# Fitting a minibinder to the strand and helix of a DUF1259 protein

A phenylalanine sits midway along an accessible strand of the target, a DUF1259 domain-containing protein, offering a binder both its backbone and its ring. Beside it runs a helix that mixes nonpolar and charged residues.

The target sequence is: MAREHLKLLGLCLQKIAGRPTRSPLVIAALFSFESMDSRGRTLNLGETVILQREINPFISALRERNIEVTALHNHWLFDKPRLFYIHFFSIEDPLSFARKVAEAFQVLKY

The starting 65-residue minibinder is: QSVFPFKKGYSGMMILRKKDGDIYALLRFENDSFVFLRFDKDTGKSTEEELNAEEAKEKFEKYFQ

Predicted complex (target, then binder):
Amino acid sequence: MAREHLKLLGLCLQKIAGRPTRSPLVIAALFSFESMDSRGRTLNLGETVILQREINPFISALRERNIEVTALHNHWLFDKPRLFYIHFFSIEDPLSFARKVAEAFQVLKY
Amino acid sequence: QSVFPFKKGYSGMMILRKKDGDIYALLRFENDSFVFLRFDKDTGKSTEEELNAEEAKEKFEKYFQ
Repeated sequence: MAREHLKLLGLCLQKIAGRPTRSPLVIAALFSFESMDSRGRTLNLGETVILQREINPFISALRERNIEVTALHNHWLFDKPRLFYIHFFSIEDPLSFARKVAEAFQVLKY
Repeated sequence: QSVFPFKKGYSGMMILRKKDGDIYALLRFENDSFVFLRFDKDTGKSTEEELNAEEAKEKFEKYFQ
């Protein structure tokens, strides 16, 4: 299960202080669903690492699909690499959430 | 094709992988049922498969390793 949250679509290998990294603390892509109601809707949470130029297209793709953006921030004070982390959520069937997130991830084509 | 029993408190995790332009997702539910999604970049079409744990392991090794 540790590998399930290590996926990072489209990012090239990053270096921190001259050292290559594939740390899950850096290349995070994490998704969960819980608290299913009687209609089959869950609390769906997502987080992914994102490049600055990808932020607006990704937000637009999420919002077109009624997924709410809940946070956007850096994890690191260093600027090389310059990485951001975006959080989003919805209340819906978790398969519907999965399909929408996958479609939105298409804009992360680097 | 629904994999969402009406059990209260149902939860799970999802992973995504982009491979050769297509996107693959594997959802694991706490009752050890799984759903595998495949998204074709060129057609915009998706497929969905309900899996048991053995089938999910095979998909994980093939598409997420």

None of these binders was made or tested, and all structures and binding effects are predictions. Each trial is compared with the reference, the best design so far, and its swaps carry forward only if they improve on it.

## The first strand and the loop before it

Binder S11 rests against target E34, and binder M13, in the first strand, against target S32. Is S11E/M13Q a stronger binder than the starting design?

No, it is predicted to be about equivalent, so the reference stays. E11 still touches target E34, now placing like charges together, while Q13 grazes target F31, S32 and F33. Neither side chain seems to contribute much, although opposing effects could cancel.

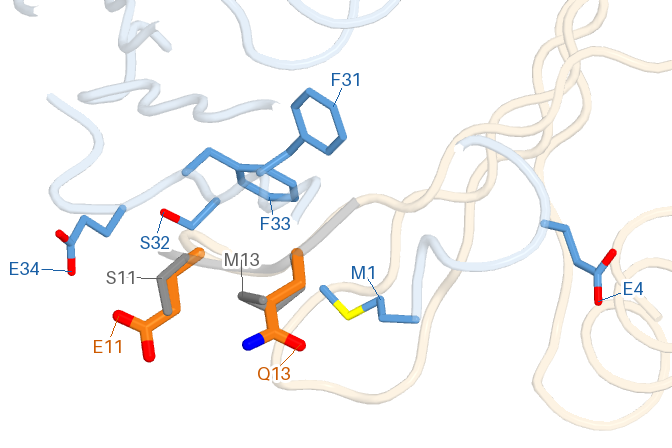
S11E/M13Q is shown near target F31, S32, F33 and E34, with old side chains in gray, new ones in orange and target residues in blue. The close-ups each come from a single predicted structure, whose polar contacts are dashed; a bond that most other predictions lack is treated as absent in the text.

Further along the strand, binder L16 sits against target F31, V101, A102 and F105, while binder R17 has no steady partner. Would L16F/R17W compromise the hold on the target?

That is unlikely: the predicted hold tightens greatly, and this variant becomes the reference. F16 keeps the leucine's partners, adds target A98 and makes a backbone hydrogen bond to target H5. W17 and binder F64 meet target E4, and binder M14 gains target F33 and F97. A larger ring plausibly fills the nonpolar space between strand and helix better, but the swaps arrive together, so neither can claim the credit alone.

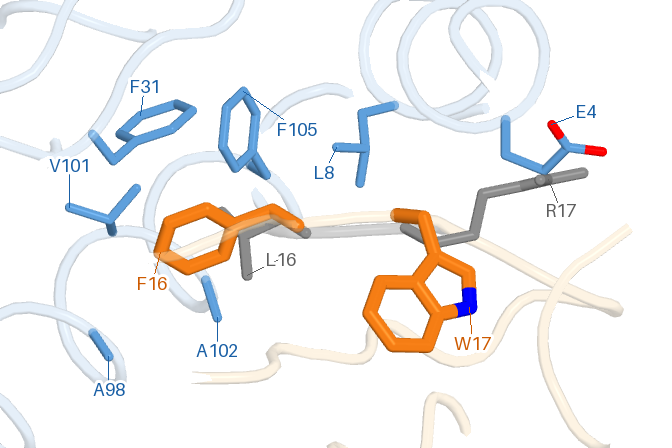
L16F/R17W is shown with target E4, F31, A98, V101, A102 and F105.

Binder M14 pairs its backbone with target F31 and lays its side chain among target F31, F33, P94, F97 and A98. What does M14K do to affinity?

It lowers the predicted affinity and is dropped. K14 finds no steady contact and the binder shifts, losing the backbone hydrogen bond between its G12 and target F33, along with loop contacts to target E34 and M36. Binder S11 and M13 move against target F33 instead. The likely cause is the cost of burying a charge among nonpolar residues.

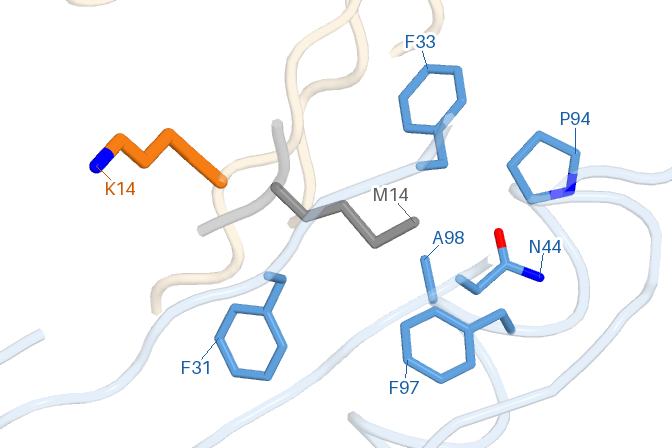
M14K is shown with target F31, F33, P94, F97 and A98.

In the opening loop, binder F4 only brushes target M36. Is F4Y predicted to be the better binder?

No, it is predicted to be comparable, and F4 stays. Y4 touches target M36 just as lightly, so the added hydroxyl probably has little to gain or disturb.

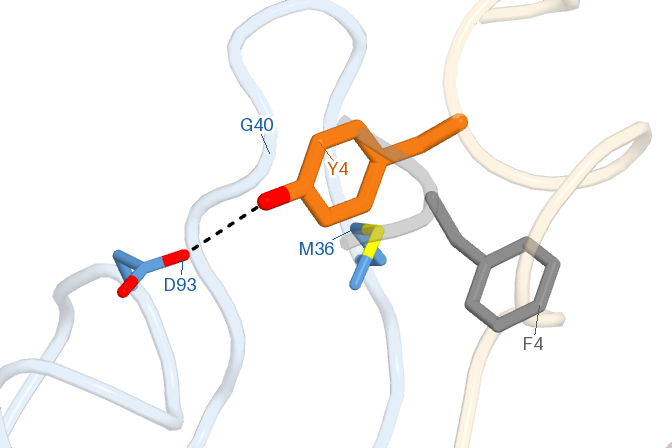
F4Y is shown with target M36, G40 and D93.

## The sheet facing the helix

Binder L37, on the third strand, makes only glancing contact with target A98. How would you characterise the impact of L37D on the bound state?

The modelled bound state is greatly destabilised, and the swap is discarded. The variant cannot be placed reliably on the target, so its contacts are unknown. Aspartate would probably have to shed water beside a nonpolar part of the helix, and it is also poorly suited to strands. Light contact evidently need not mean a tolerant position.

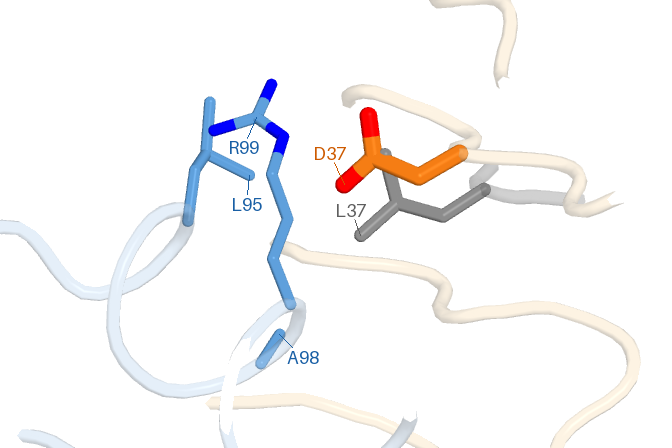
L37D, with the variant laid onto the earlier design's pose, is shown near target L95, A98 and R99.

On the same strand, binder F39 leans on target R99 and A102. Does F39E affect how the binder binds?

It seems to: predicted binding weakens, and the reference stands. E39 keeps target A102 but lies close to target E103. Binder L37 and S46 pick up contact with target R99, which does not make up the loss. An acid might look attractive near an arginine, yet repulsion between the glutamates and loss of the ring probably count for more.

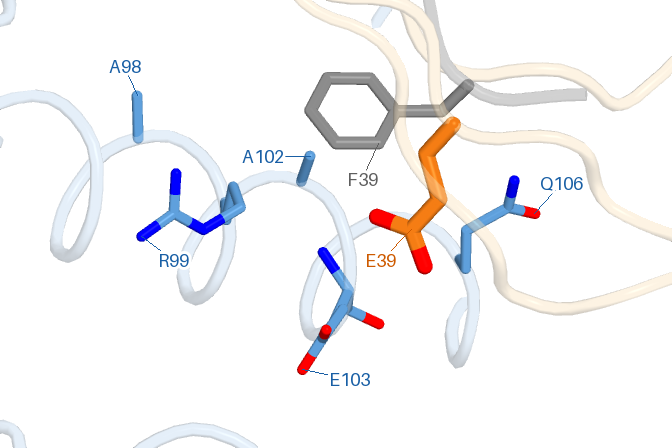
F39E is shown with target R99, A102 and E103.

Binder I23, on the second strand, touches target L8, A102, F105 and Q106. Is I23M a stronger binder than the reference?

No, the two are computed to be about equivalent, and I23 remains. M23 reaches the same partners, suggesting that this patch accepts either a branched or an unbranched nonpolar side chain of this size.

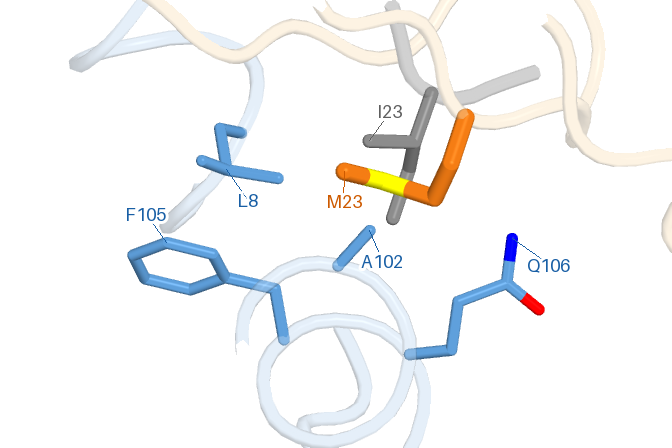
I23M is shown with target L8, A102, F105 and Q106.

## The paired strand and its flanks

Binder M14 lies in the cluster of target F31, F33, P94, F97 and A98, its backbone bonded to target F31. Would M14R compromise the hold on the target?

Yes, the predicted hold weakens, and methionine stays. R14 has no lasting contact, the binder slips, and its G12 loses the backbone bond to target F33, whose backbone now bonds to binder S11. Lysine and arginine behave alike here, which suggests that a long side chain cannot replace methionine if it ends in a charge.

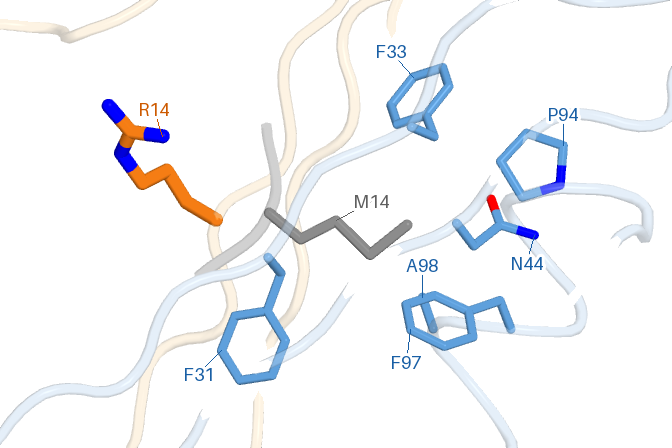
M14R is shown with target F31, F33, P94, F97 and A98.

Binder F6, in the opening loop, skims target D37 and S38. What does F6W do to affinity?

It leaves the predicted affinity about unchanged and is not kept. W6 settles against target R39 and G40, but contact with this outlying loop apparently adds little.

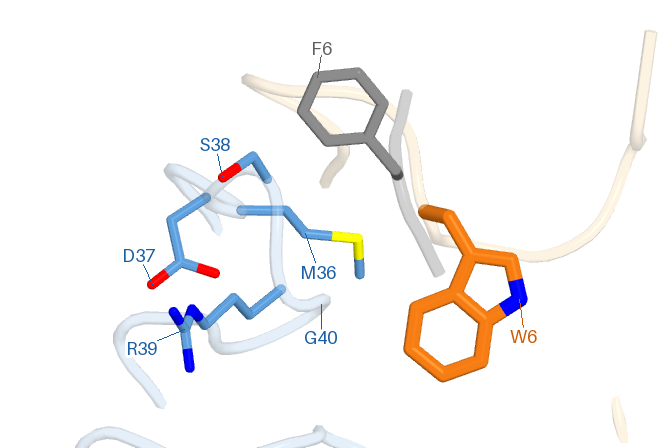
F6W is shown with target D37, S38, R39 and G40.

At the end of the first strand, binder W17 touches target E4, and binder K18 touches target K7 and L8. Is W17I/K18R predicted to be the better binder?

No, the prediction is comparable, so neither swap is adopted. I17 still meets target E4. R18 lies against target Y110 and donates a hydrogen bond to the backbone of target F105, while binder F16 loses its contact with that residue. Gains and losses may balance, and tryptophan appears dispensable, at least alongside R18.

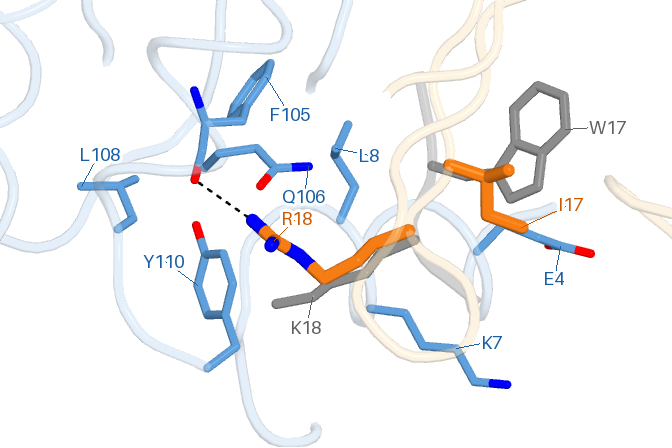
W17I/K18R is shown with target E4, K7, L8, F105 and Y110.

Binder K18 thus still lies along target K7 and L8. How would you characterise the impact of K18D on the bound state?

The bound state is predicted to be destabilised, and lysine is retained. D18 makes a backbone hydrogen bond to target K7, but the binder shifts, giving up the bond from its G12 to target F33 and its loop contacts with target E34 and M36. Since arginine is tolerated in the paired swap, this position may need length, positive charge or a residue better suited to a strand.

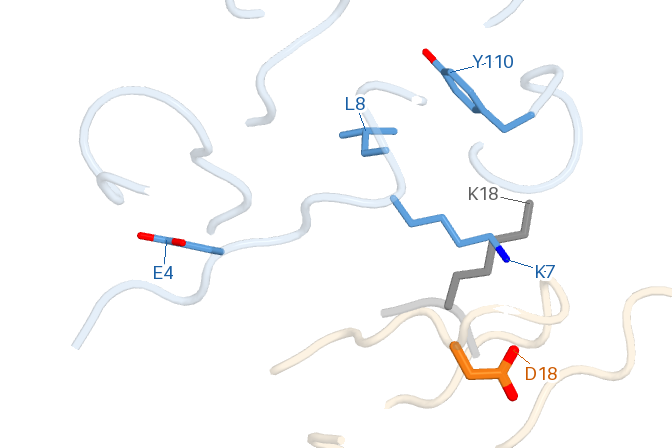
K18D is shown with target E4, K7, L8 and Y110.

Just before the first strand, binder Y10 rests on target M36. Does Y10G affect how the binder binds?

It seems to: predicted binding improves, and the variant becomes the reference. G10 makes only faint contact with target F33, E34, S35, M36 and T42, which does not explain the gain. Perhaps glycine's small size and flexibility let the loop approach the target strand with less strain.

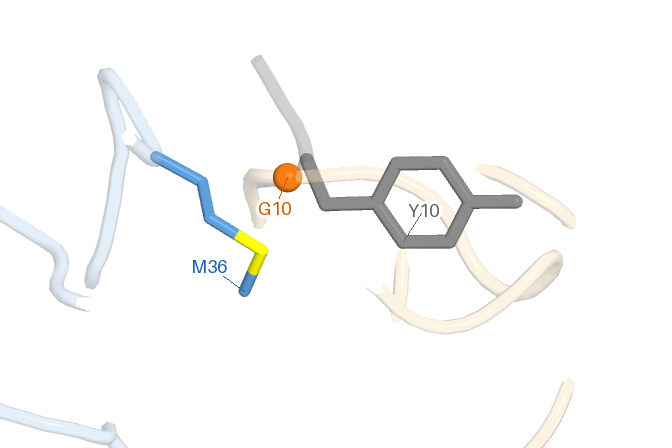
Y10G is shown with target M36.

## Across the sheet and its rim

Binder F39 sits on the third strand against target R99 and A102. Is F39L a stronger binder than the reference?

Yes, it is predicted to be stronger, and it takes over as the reference. L39 touches target A102, E103 and Q106. Binder G21 gains a backbone hydrogen bond to target Q106, and binder L27 and L37 close on target A98, though L27 leaves target F33. A smaller nonpolar side chain may let the sheet settle onto the helix without the repulsion that glutamate brings.

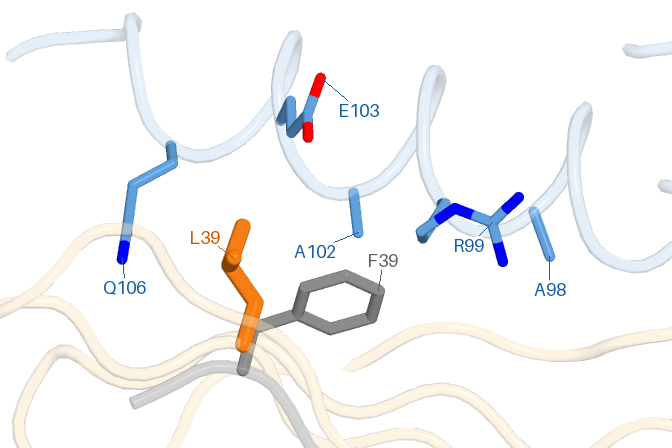
F39L is shown with target A98, R99, A102, E103 and Q106.

Binder M13, on the first strand, lightly touches target F31, S32 and F33. Would M13I compromise the hold on the target?

Probably not: the predicted hold stays about the same, and so does the reference. I13 makes the same slight contacts, and binder M14 gains target P94. Side chains alternate along a strand, so position 13 probably points away from the cluster that M14 occupies, which also fits the earlier tolerance of glutamine.

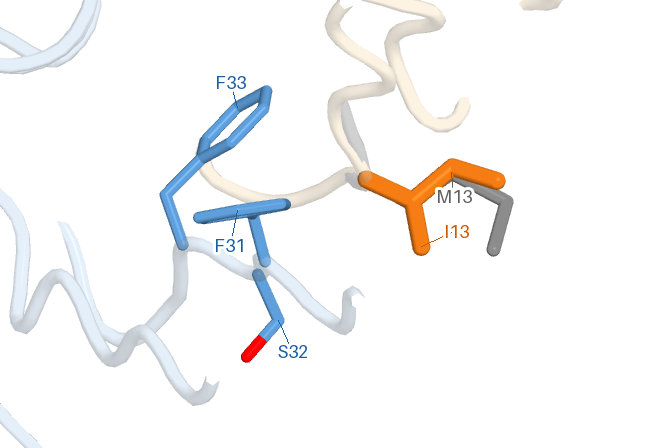
M13I is shown with target F31, S32 and F33.

On that strand, binder F16 lies among target F31, A98, V101, A102 and F105. What does F16H do to affinity?

It lowers the predicted affinity sharply, and F16 stays. H16 keeps the helix contacts and adds a hydrogen bond to the backbone of target A98, but loses target F31. The new bond probably cannot repay the burial of a smaller, polar ring, which no longer bridges strand and helix as both leucine and phenylalanine do.

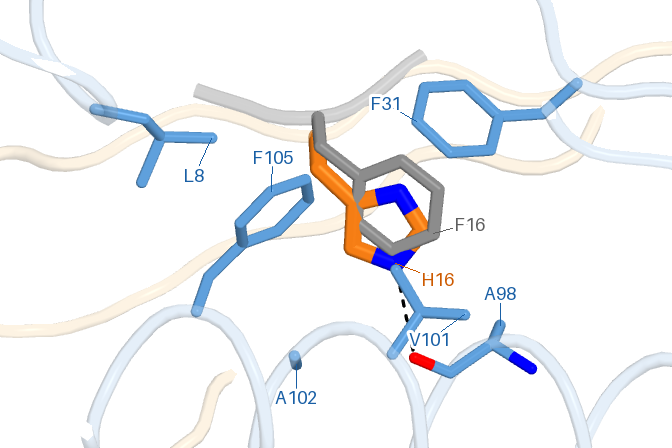
F16H is shown with target F31, A98, V101, A102 and F105.

Near the start of the chain, binder V3 grazes target S38. Is V3S predicted to be the better binder?

No, it is predicted to be comparable and is not carried forward. S3 has no steady partner, while binder F4 gains target L95. This end of the loop seems able to rearrange at little cost.

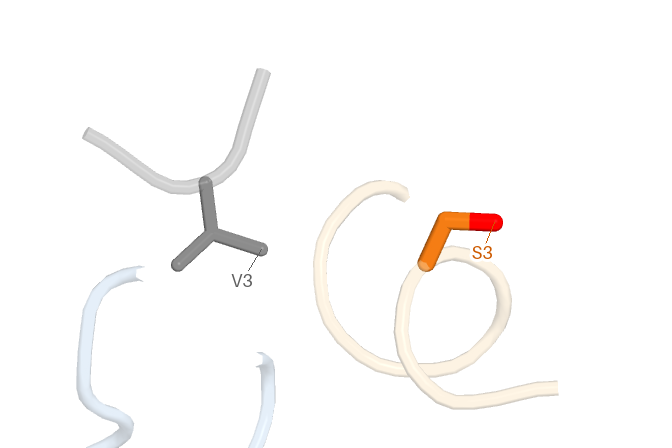
V3S is shown with the old binder laid onto the new pose and no target residue close enough to draw.

Binder F29, on the second strand, meets target F33. How would you characterise the impact of F29I on the bound state?

The computed bound state is greatly destabilised, and F29 stays. I29 still touches target F33, binder L27 regains that contact, and binder M14 gains target P94, so the contacts alone do not explain the loss. One possibility is that two aromatic rings fit together in a way that the shorter, branched isoleucine cannot match.

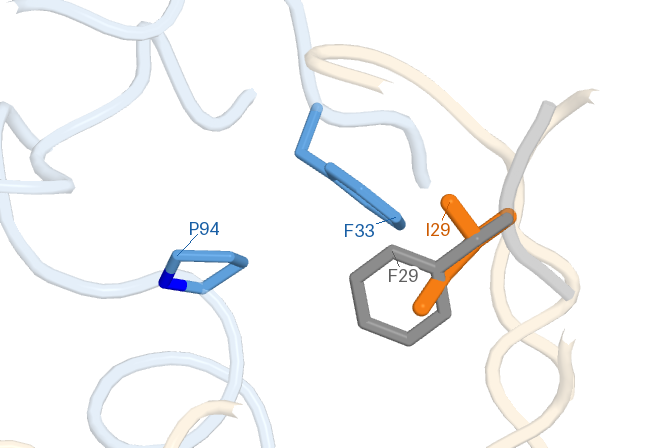
F29I is shown with target F33 and P94.

## The whole interface

The best design is Y10G/L16F/R17W/F39L, with a confidently modelled interface and far better predicted binding than the start.

Its sequence is: QSVFPFKKGGSGMMIFWKKDGDIYALLRFENDSFVFLRLDKDTGKSTEEELNAEEAKEKFEKYFQ

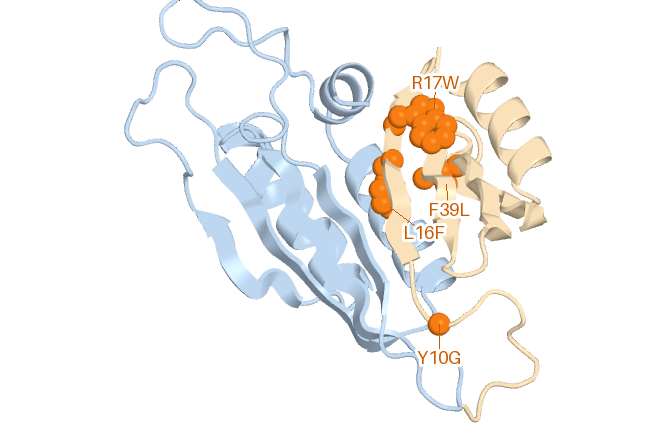
The final complex is shown with the target in pale blue, the binder in pale orange and side chains that differ from the start as orange spheres.

The predictions favor a binder that pairs its backbone with the target strand, through binder G12 and M14, and covers the neighbouring helix with nonpolar side chains. At the centre, they favor methionine at binder position 14 among the target's aromatic rings, phenylalanine at 16 bridging target F31 and the helix, and phenylalanine at 29 against target F33. Along the helix, leucine suits binder positions 37 and 39, and either isoleucine or methionine suits 23. Glycine is preferred to tyrosine at 10, and a long basic residue appears to suit 18.

Binder positions 3, 4, 6, 11 and 13 tolerate the swaps tried. The predictions argue against a positive charge at 14, a polar ring at 16, an acid at 18, 37 or 39, and trading the ring at 29 for isoleucine.